Nanobody variants against the galactanase GanB

The target is arabinogalactan endo-beta-1,4-galactanase (GanB) from Cellvibrio japonicus: NTGVADNTPFYVGADLSYVNEMESCGATYRDQGKKVDPFQLFADKGADLVRVRLWHNATWTKYSDLKDVSKTLKRAKNAGMKTLLDFHYSDTWTDPEKQFIPKAWAHITDTKELAKALYDYTTDTLASLDQQQLLPNLVQVGNETNIEILQAEDTLVHGIPNWQRNATLLNSGVNAVRDYSKKTGKPIQVVLHIAQPENALWWFKQAKENGVIDYDVIGLSYYPQWSEYSLPQLPDAIAELQNTYHKPVMIVETAYPWTLHNFDQAGNVLGEKAVQPEFPASPRGQLTYLLTLTQLVKSAGGMGVIYWEPAWVSTRCRTLWGKGSHWENASFFDATRKNNALPAFLFFKADYQASAQAE

The starting binder is a nanobody: EVQLVESGGGLVQPGGSLTLSCAASGFTVDHQWLAWYRQAPGKKRELVAGIYTGGKTYYMDSVKGRFTISRDNAKNSVYLQMNSLRAEDTAVYYCARQTYSRQGYDTYQHWGQGTLVTVSS

Modelled complex:
């Protein structure tokens, strides 16, 4: 708990990785019935940080490559928001069980050689963005890296990572960011990202024991459906992480359904099982979940909350997971009202109280 | 190679007890999200009990208070203690390693072969 008069910004942000794709698929976004640019809408509603995923070379899509990410970063910066670049270090989504090595690196068996490829890729990506004045404020070295990163697709090791290998690779990515920041004099904060607090408590202990210590922010995915920590228990995990590692915690992913209705052919990830007793699956319930979560994070001394893909709306286009969206019922846009903005946008400007301290 | 091998099933009278075991190889059970499922003839496989990576346990309503899931890191094994067995508990019981997925499907669940529990007088 860093409750001393702390001027560190508290971020309220959104992952907007799907916006360009959704617009190319014909999606429009509305506020009070009028068409709006979604990046400007998020900024106007008080969002101050945009997170965007980057895949190495996903040949199955035209999106989440450097060109698409550059467009997202430019739109975010033009609207006045800071940015977080989320390296997946894969040709597809990474998650706690899936950390597939990019195809271009699949032939590399030596850990030091693989670490060099990761270093060079990270450096080259940052340099390319910097040339466009799009250098992010924060960088995630990996996404939900609960298992060992850069693993073969069909031989995944389930369980405890080979930490000598994992630490070498993670530190290579961290060093690439640090070296770039030092060379250019442009500050970049480094985030390490683990899904769910219980896993982070174990993972960061292992990371410290194996020499992964040179990062700035502990990033967590928090989805109550899949965590052993209930929402009231979450501050205990945040406090333990911050007290043990002296790094602020940021929730870099969360979401909550505003309805259980499905508006397309794609089944929604957050269904009935995602619903918590205190927060009905309704526009007001979605907002109340976010207000409650964000207040708890702020009170625990955390660094912020980022909502995952609030703009991934239904279209007729196909994504990796099929035609439509698996997330429209968790978006901030009402599918029944031409994607008009939902009350959840109010979470960005709510007045969150820091830890109880005499001011 | 990841393997889960269940054992301990058998025929038991109503009100009886059984302990199911699941021996893991190819990974350690320490700090894993593990679960027991069961499948009765003609029915879908259903969750029975689970144990999260941090050790907290959870149970389906019909077995709560009667069944206990545990793990033993030294033996690399997961157990299901089943007490006060009823005819409705008759099923093939499967040990599984659980996964987390935002896509709403289990791409990396590993299953054992199952062990039959028959509760009959």
């Amino acid at each position: 708990n860093t409750g001393v008069a702390d001027n560190t910004p508290f971020y309220v942000g959104a992952d907007l990785s799907y916006v360009n794709e959704m617009e190319s698929c014909g999606a429009t976004y509305r506020d009070q019935g009028k068409k709006v640019d979604p990046f400007q809408l998020f900024a106007d509603k008080g969002a101050d940080l945009v997170r965007v995923r980057l895949w190495h070379n996903a040949t199955w899509t035209k999106y989440s490559d450097l060109k698409d990410v550059s467009k997202t970063l430019k739109r975010a910066k033009n609207a006045g928001m800071k940015t977080l670049l989320d390296f997946h270090y894969s040709d597809t989504w990474t998650d706690p069980e899936k950390q597939f090595i990019p195809k271009a690196w699949a032939h590399i068996t030596d850990t030091k050689e693989l670490a060099k490829a990761l270093y060079d890729y990270t450096t080259d990506t940052l340099a390319s963005l910097d040339q466009q004045q799009l250098l992010p404020n924060l960088v995630q070295v990996g996404n939900e890296t609960n298992i060992e990163i850069l693993q073969a697709e069909d031989t995944l090791v389930h369980g405890i990572p080979n930490w000598q290998r994992n630490a070498t690779l993670l530190n290579s990515g961290v060093n690439a960011v640090r070296d770039y920041s030092k060379k250019t004099g442009k500050p970049i904060q480094v985030v390490l990202h683990i899904a769910q607090p219980e896993n982070a408590l174990w993972w960061f202990k292992q990371a410290k024991e194996n020499g992964v210590i040179d990062y700035d922010v502990i990033g967590l995915s928090y989805y109550p459906q899949w965590s052993e920590y209930s929402l009231p228990q979450l501050p205990d995990a945040i406090a333990e992480l911050q007290n043990t590692y002296h790094k602020p915690v940021m929730i870099v992913e969360t979401a909550y359904p505003w309805t259980l209705h499905n508006f397309d052919q794609a089944g929604n990830v957050l269904g009935e099982k995602a619903v918590q007793p205190e927060f009905p699956a309704s526009p007001r319930g979605q907002l109340t979940y976010l207000l409650t979560l964000t207040q708890l994070v702020k009170s625990a001394g955390g660094m912020g909350v980022i909502y995952w893909e609030p703009a991934w709306v239904s279209t007729r286009c196909r994504t990796l997971w099929g035609k439509g969206s698996h997330w429209e019922n968790a978006s901030f846009f009402d599918a029944t009202r031409k994607n008009n903005a939902l009350p959840a946008f109010l979470f960005f400007k709510a007045d969150y109280q820091a830890s109880a301290q005499a001011e | 190679e990841v393997q889960l091998v269940e054992s301990g099933g058998g025929l038991v009278q109503p009100g009886g007890s059984l302990t199911l075991s699941c021996a893991a190889s190819g990974f350690t059970v320490d700090h894993q999200w593990l679960a027991w499922y069961r499948q009765a003839p003609g029915k879908k496989r259903e969750l029975v009990a689970g144990i999260y990576t941090g050790g907290k346990t959870y149970y389906m309503d019909s077995v709560k208070g009667r069944f206990t899931i545990s793990r033993d890191n030294a033996k690399n094994s997961v157990y299901l203690q089943m007490n006060s067995l009823r005819a409705e508990d008759t099923a093939v019981y499967y040990c599984a390693r659980q996964t987390y997925s935002r896509q709403g499907y289990d791409t990396y669940q590993h299953w054992g072969q199952g062990t039959l529990v028959t509760v009959s007088s």

The site consists mostly of target loops, rich in acidic residues (Glu97, Glu144, Glu228, Glu253) and aromatic ones (Tyr223, Trp226, Trp321). All three of the nanobody's binding loops, CDR1 to CDR3, reach the target. Numbering is sequential along each chain and follows no antibody scheme. Every structure and outcome here is computed, not measured.

What happens when S101M replaces a CDR3 serine that only grazes the target's Val269? The predicted effect is strongly negative. No reliable binding arrangement emerges, perhaps because methionine needs more room than this spot offers, and the starting design remains the parent sequence.

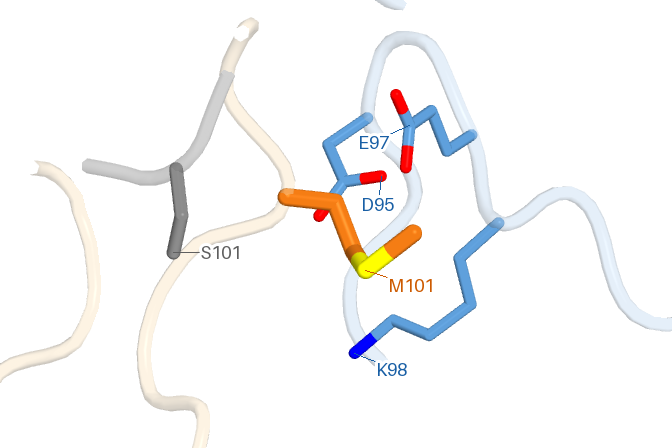
S101M is shown with the old side chain in gray, the new one in orange and target residues Asp95, Glu97 and Lys98 in blue. Each close-up shows one of several predicted models, with close polar atoms joined by dashes; some don't hold up in repeat predictions, and the text doesn't count them.

How does Q103Y fare, changing a CDR3 glutamine that rests against the target's Trp321? Its predicted effect is probably negative, so glutamine stays. The tyrosine lies against target Trp93, Trp308 and Trp321, among others, and hydrogen-bonds to Asn143 and Glu253. However, the nanobody shifts, and its Arg102 loses touch with target Trp308 and Trp327, which may offset the gains.

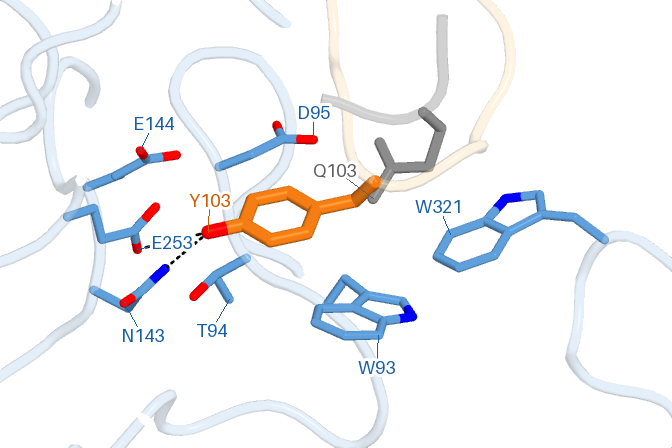
Q103Y is shown with target residues including Trp93, Asn143, Glu253 and Trp321.

What does Q98E do at a CDR3 position with no steady target contact? The predicted effect is positive, and Glu98 enters the parent sequence. It merely brushes the target's Glu97, so the contacts do not explain the gain.

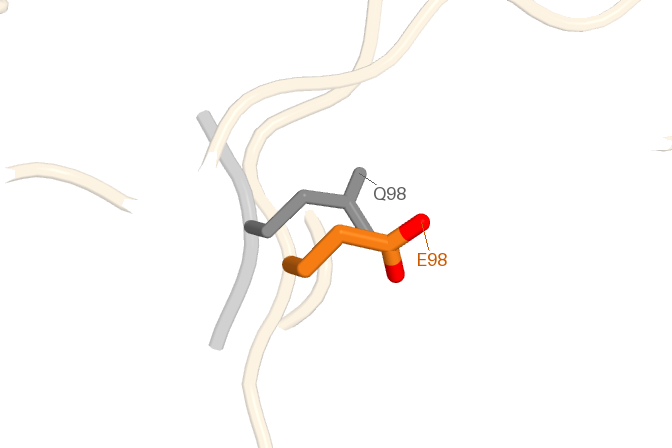
Q98E is shown with no target residue near enough to draw.

What follows from R102M, at the CDR3 arginine that forms salt bridges with target Glu144 and Glu253 and lies against Tyr223, Trp308 and Trp327? The predicted effect is large and negative, with no dependable placement of the nanobody. Methionine is long but uncharged, so it presumably leaves the two glutamates without a partner.

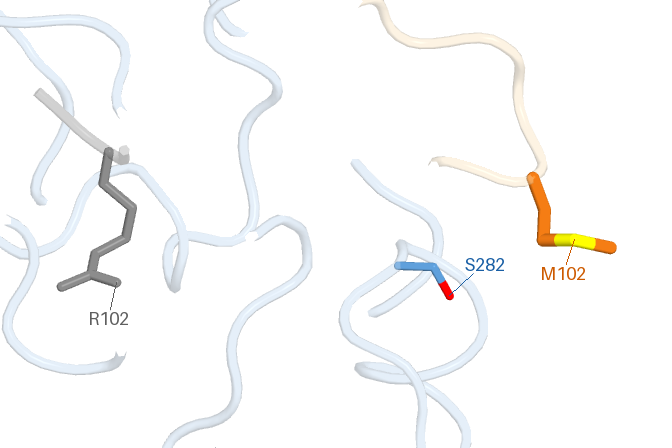
R102M is shown near target Ser282, with the old binder overlaid on the new pose.

How does Q103Y fare alongside Glu98, in a parent sequence whose Gln103 touches target Trp93 and Trp321? In this round the predicted effect is positive, and the mutation is kept. Tyr103 sits against target Val269, Trp308 and Trp321, a nonpolar patch that plausibly suits a ring, although the binder's Tyr100 loses its hydrogen bond to target Glu144. Only Q98E separates the two tests of Q103Y, suggesting that the tyrosine's value depends on the rest of CDR3.

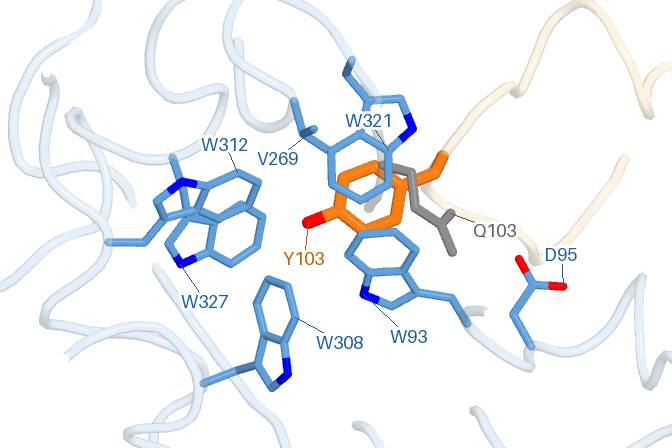
Q103Y is shown with target residues including Trp93, Val269, Trp308 and Trp321.

What comes of H31V, where the CDR1 histidine leans on Trp202 in a target helix? A strongly negative effect is predicted, and the mutation is dropped. The complex has no trustworthy arrangement, possibly because a short, branched valine cannot replace a flat ring against tryptophan.

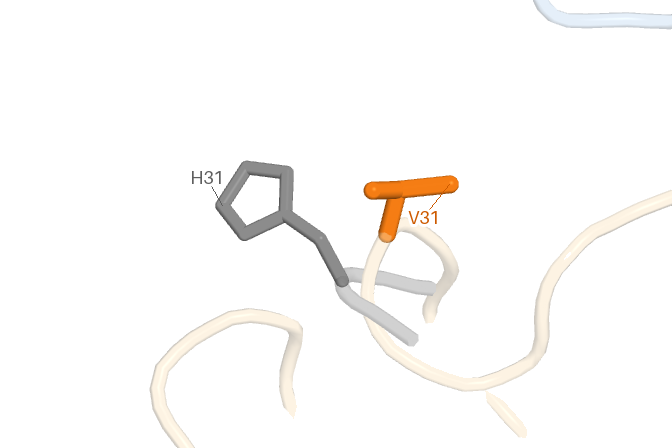
H31V is shown with the old binder overlaid on the new pose and no target residue within drawing range.

And G54T, at the CDR2 glycine whose backbone hydrogen-bonds to the target's Glu228? The predicted effect is heavily negative, and no convincing bound structure appears. The loop may need a backbone shape or a close approach that glycine allows and threonine does not.

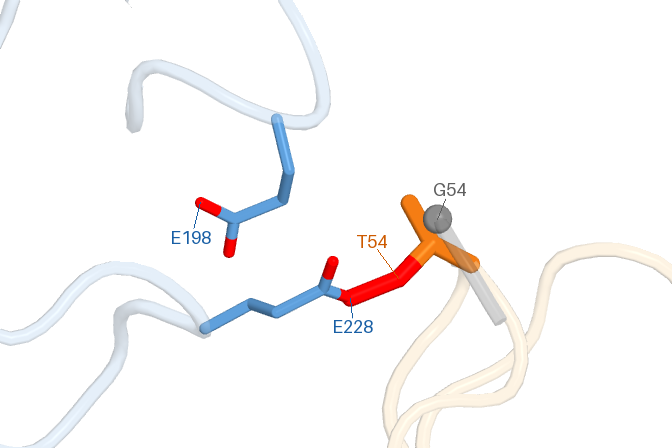
G54T is shown with target Glu198 and Glu228.

What does T53Q change, given that this CDR2 threonine hydrogen-bonds to Asn199 in a target helix? The predicted effect is about neutral, leaving the parent sequence as it is. Gln53 touches Asn199 without that bond, while the binder's His31 gains one to the same residue, so losses and gains may cancel.

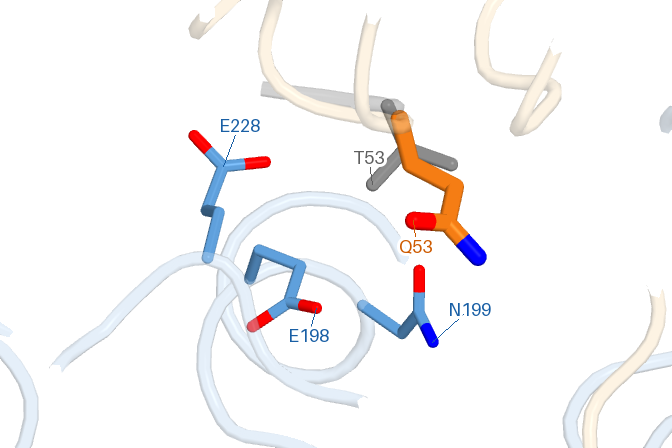
T53Q is shown with target Glu198, Asn199 and Glu228.

What happens with Y103I, replacing the CDR3 ring that meets target Val269, Trp308 and Trp321? The predicted effect is negative, and tyrosine stays. Isoleucine keeps Trp321 but trades the others for target Trp93, Trp312 and His326, while the binder's Arg102 loses contact with target Tyr223 and Trp226. Nonpolar character alone seems insufficient here.

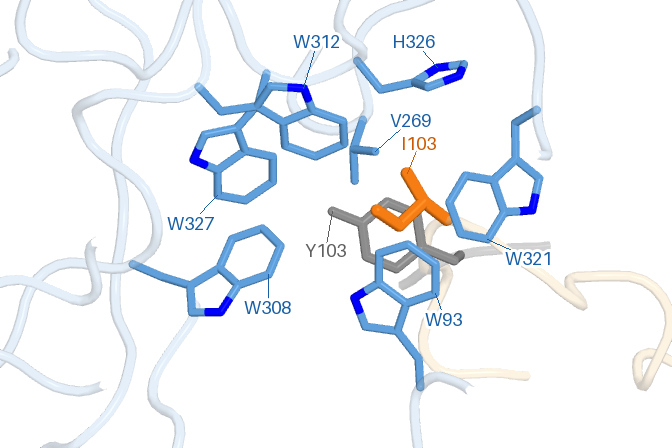
Y103I is shown with target residues including Trp93, Trp312, Trp321 and His326.

How does T53S fare at the CDR2 threonine bonded to the target's Asn199? A positive effect is predicted, and Ser53 joins the parent sequence. The hydrogen bond persists, so the contacts offer no clear explanation. One possibility is that a hydroxyl without threonine's methyl group fits more easily, whereas the longer glutamine gives up the bond.

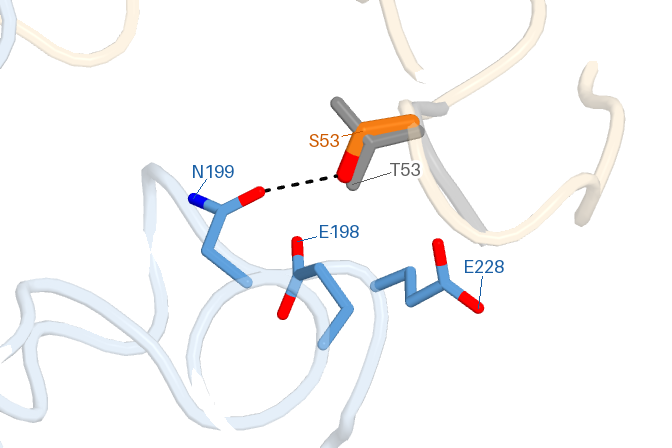
T53S is shown with target Glu198, Asn199 and Glu228.

With Ser53 in place, what does H31V do to the CDR1 contact with target Trp202? The predicted effect is again strongly negative, and the nanobody cannot be placed with confidence. The same result in both backgrounds supports a role for the histidine ring.

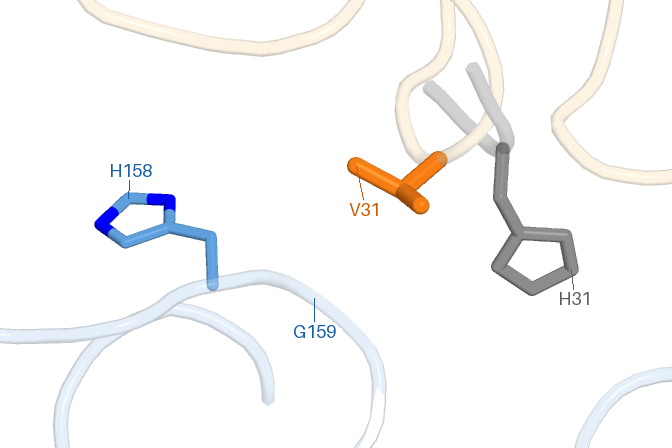
H31V is shown near target His158 and Gly159, with the old binder overlaid on the new pose.

What about R102L, where the CDR3 arginine pairs with target Glu144 and Glu253 and now rests on Tyr223 and Trp226? This round has a large negative predicted effect. Leucine touches target Tyr223, Trp226, Trp308 and Trp327, but the salt bridges vanish and the nanobody shifts. Contact with those rings apparently cannot make up for the charge.

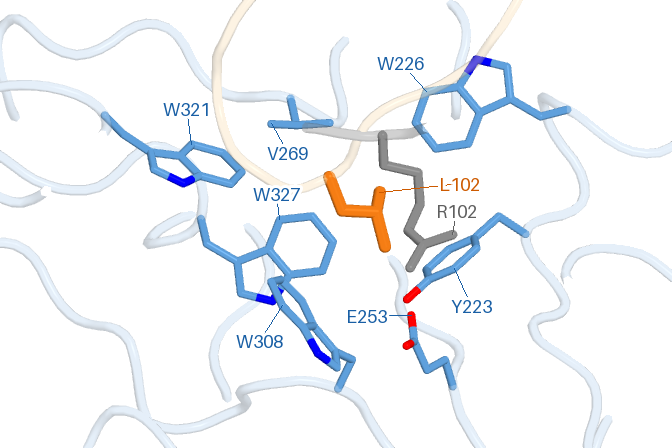
R102L is shown with target residues including Tyr223, Trp226, Glu253 and Trp308, with the old binder overlaid on the new pose.

What if R102Y puts a ring in place of that same salt-bridging arginine? The predicted effect is sharply negative. The nanobody adopts a different pose, with Tyr102 against target Arg337 and Asn340. Methionine, leucine and tyrosine all lack a positive charge, the likeliest common cause of their results.

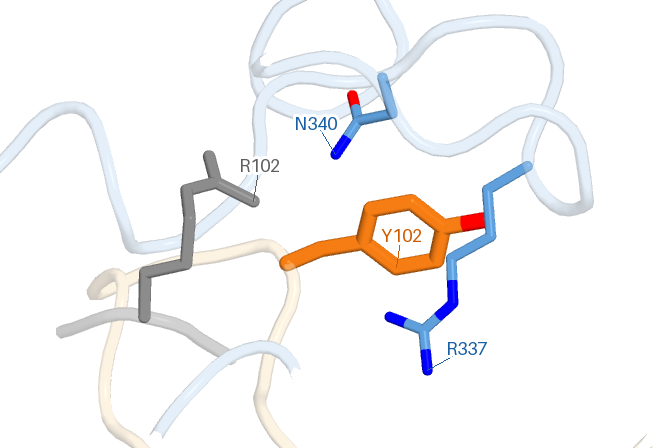
R102Y is shown with target Arg337 and Asn340, with the old binder overlaid on the new pose.

What does Y52H do at the CDR2 tyrosine lying along target Ser227 and Glu228? Its predicted effect is strongly negative, with no well-defined complex. The smaller, more polar histidine may cover this target loop poorly.

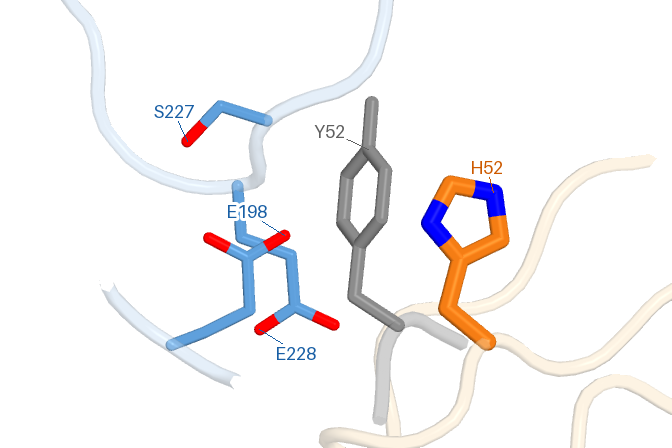
Y52H is shown with target Glu198, Ser227 and Glu228.

How does R97F fare, replacing the CDR3 arginine that forms a salt bridge with the target's Glu97? A large negative effect is predicted, and no reliable pose results. Phenylalanine cannot pair with an acidic side chain, which probably accounts for the loss.

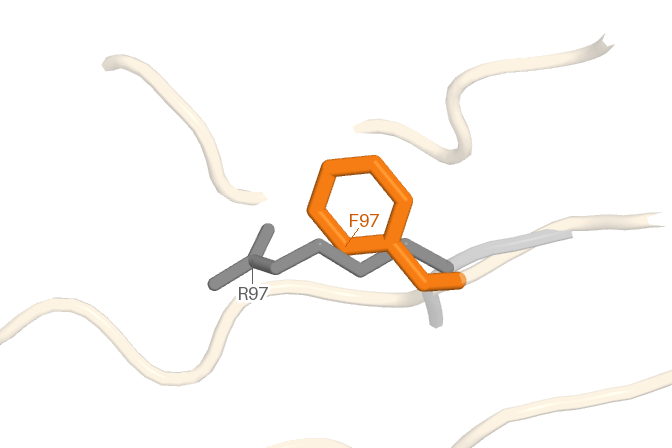
R97F is shown with the old binder overlaid on the new pose and no target residue close enough to draw.

Which design ranks best overall? It carries T53S, Q98E and Q103Y, whose combined predicted effect relative to the start is strongly positive, and its interface is modelled with confidence: EVQLVESGGGLVQPGGSLTLSCAASGFTVDHQWLAWYRQAPGKKRELVAGIYSGGKTYYMDSVKGRFTISRDNAKNSVYLQMNSLRAEDTAVYYCARETYSRYGYDTYQHWGQGTLVTVSS

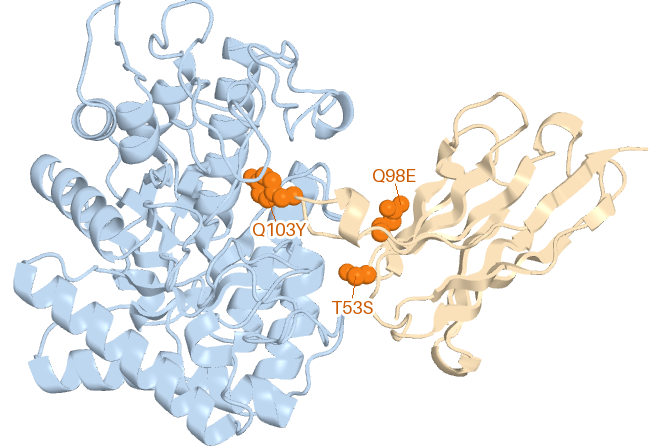
The whole final complex is shown with the target in pale blue, the binder in pale orange and the side chains that differ from the start as orange spheres.

What does this target want from a binder? The predictions favor positive charges facing its acidic loops: binder Arg102 for target Glu144 and Glu253, and binder Arg97 for target Glu97. They also favor rings, with binder His31 on target Trp202, binder Tyr52 along target Ser227 and Glu228, and binder Tyr103 against target Val269, Trp308 and Trp321. Tyr103 is favored only alongside Glu98, which itself hardly meets the target. The binder's Trp33 and Tyr100 both contact target Trp226, though no mutation tests them.

In CDR2, the predictions favor small residues at the hydrogen-bonding positions: Ser53 for target Asn199 and Gly54 for target Glu228. They argue against uncharged replacements for either arginine, and against valine at binder position 31, histidine at 52, threonine at 54, methionine at 101 and isoleucine at 103.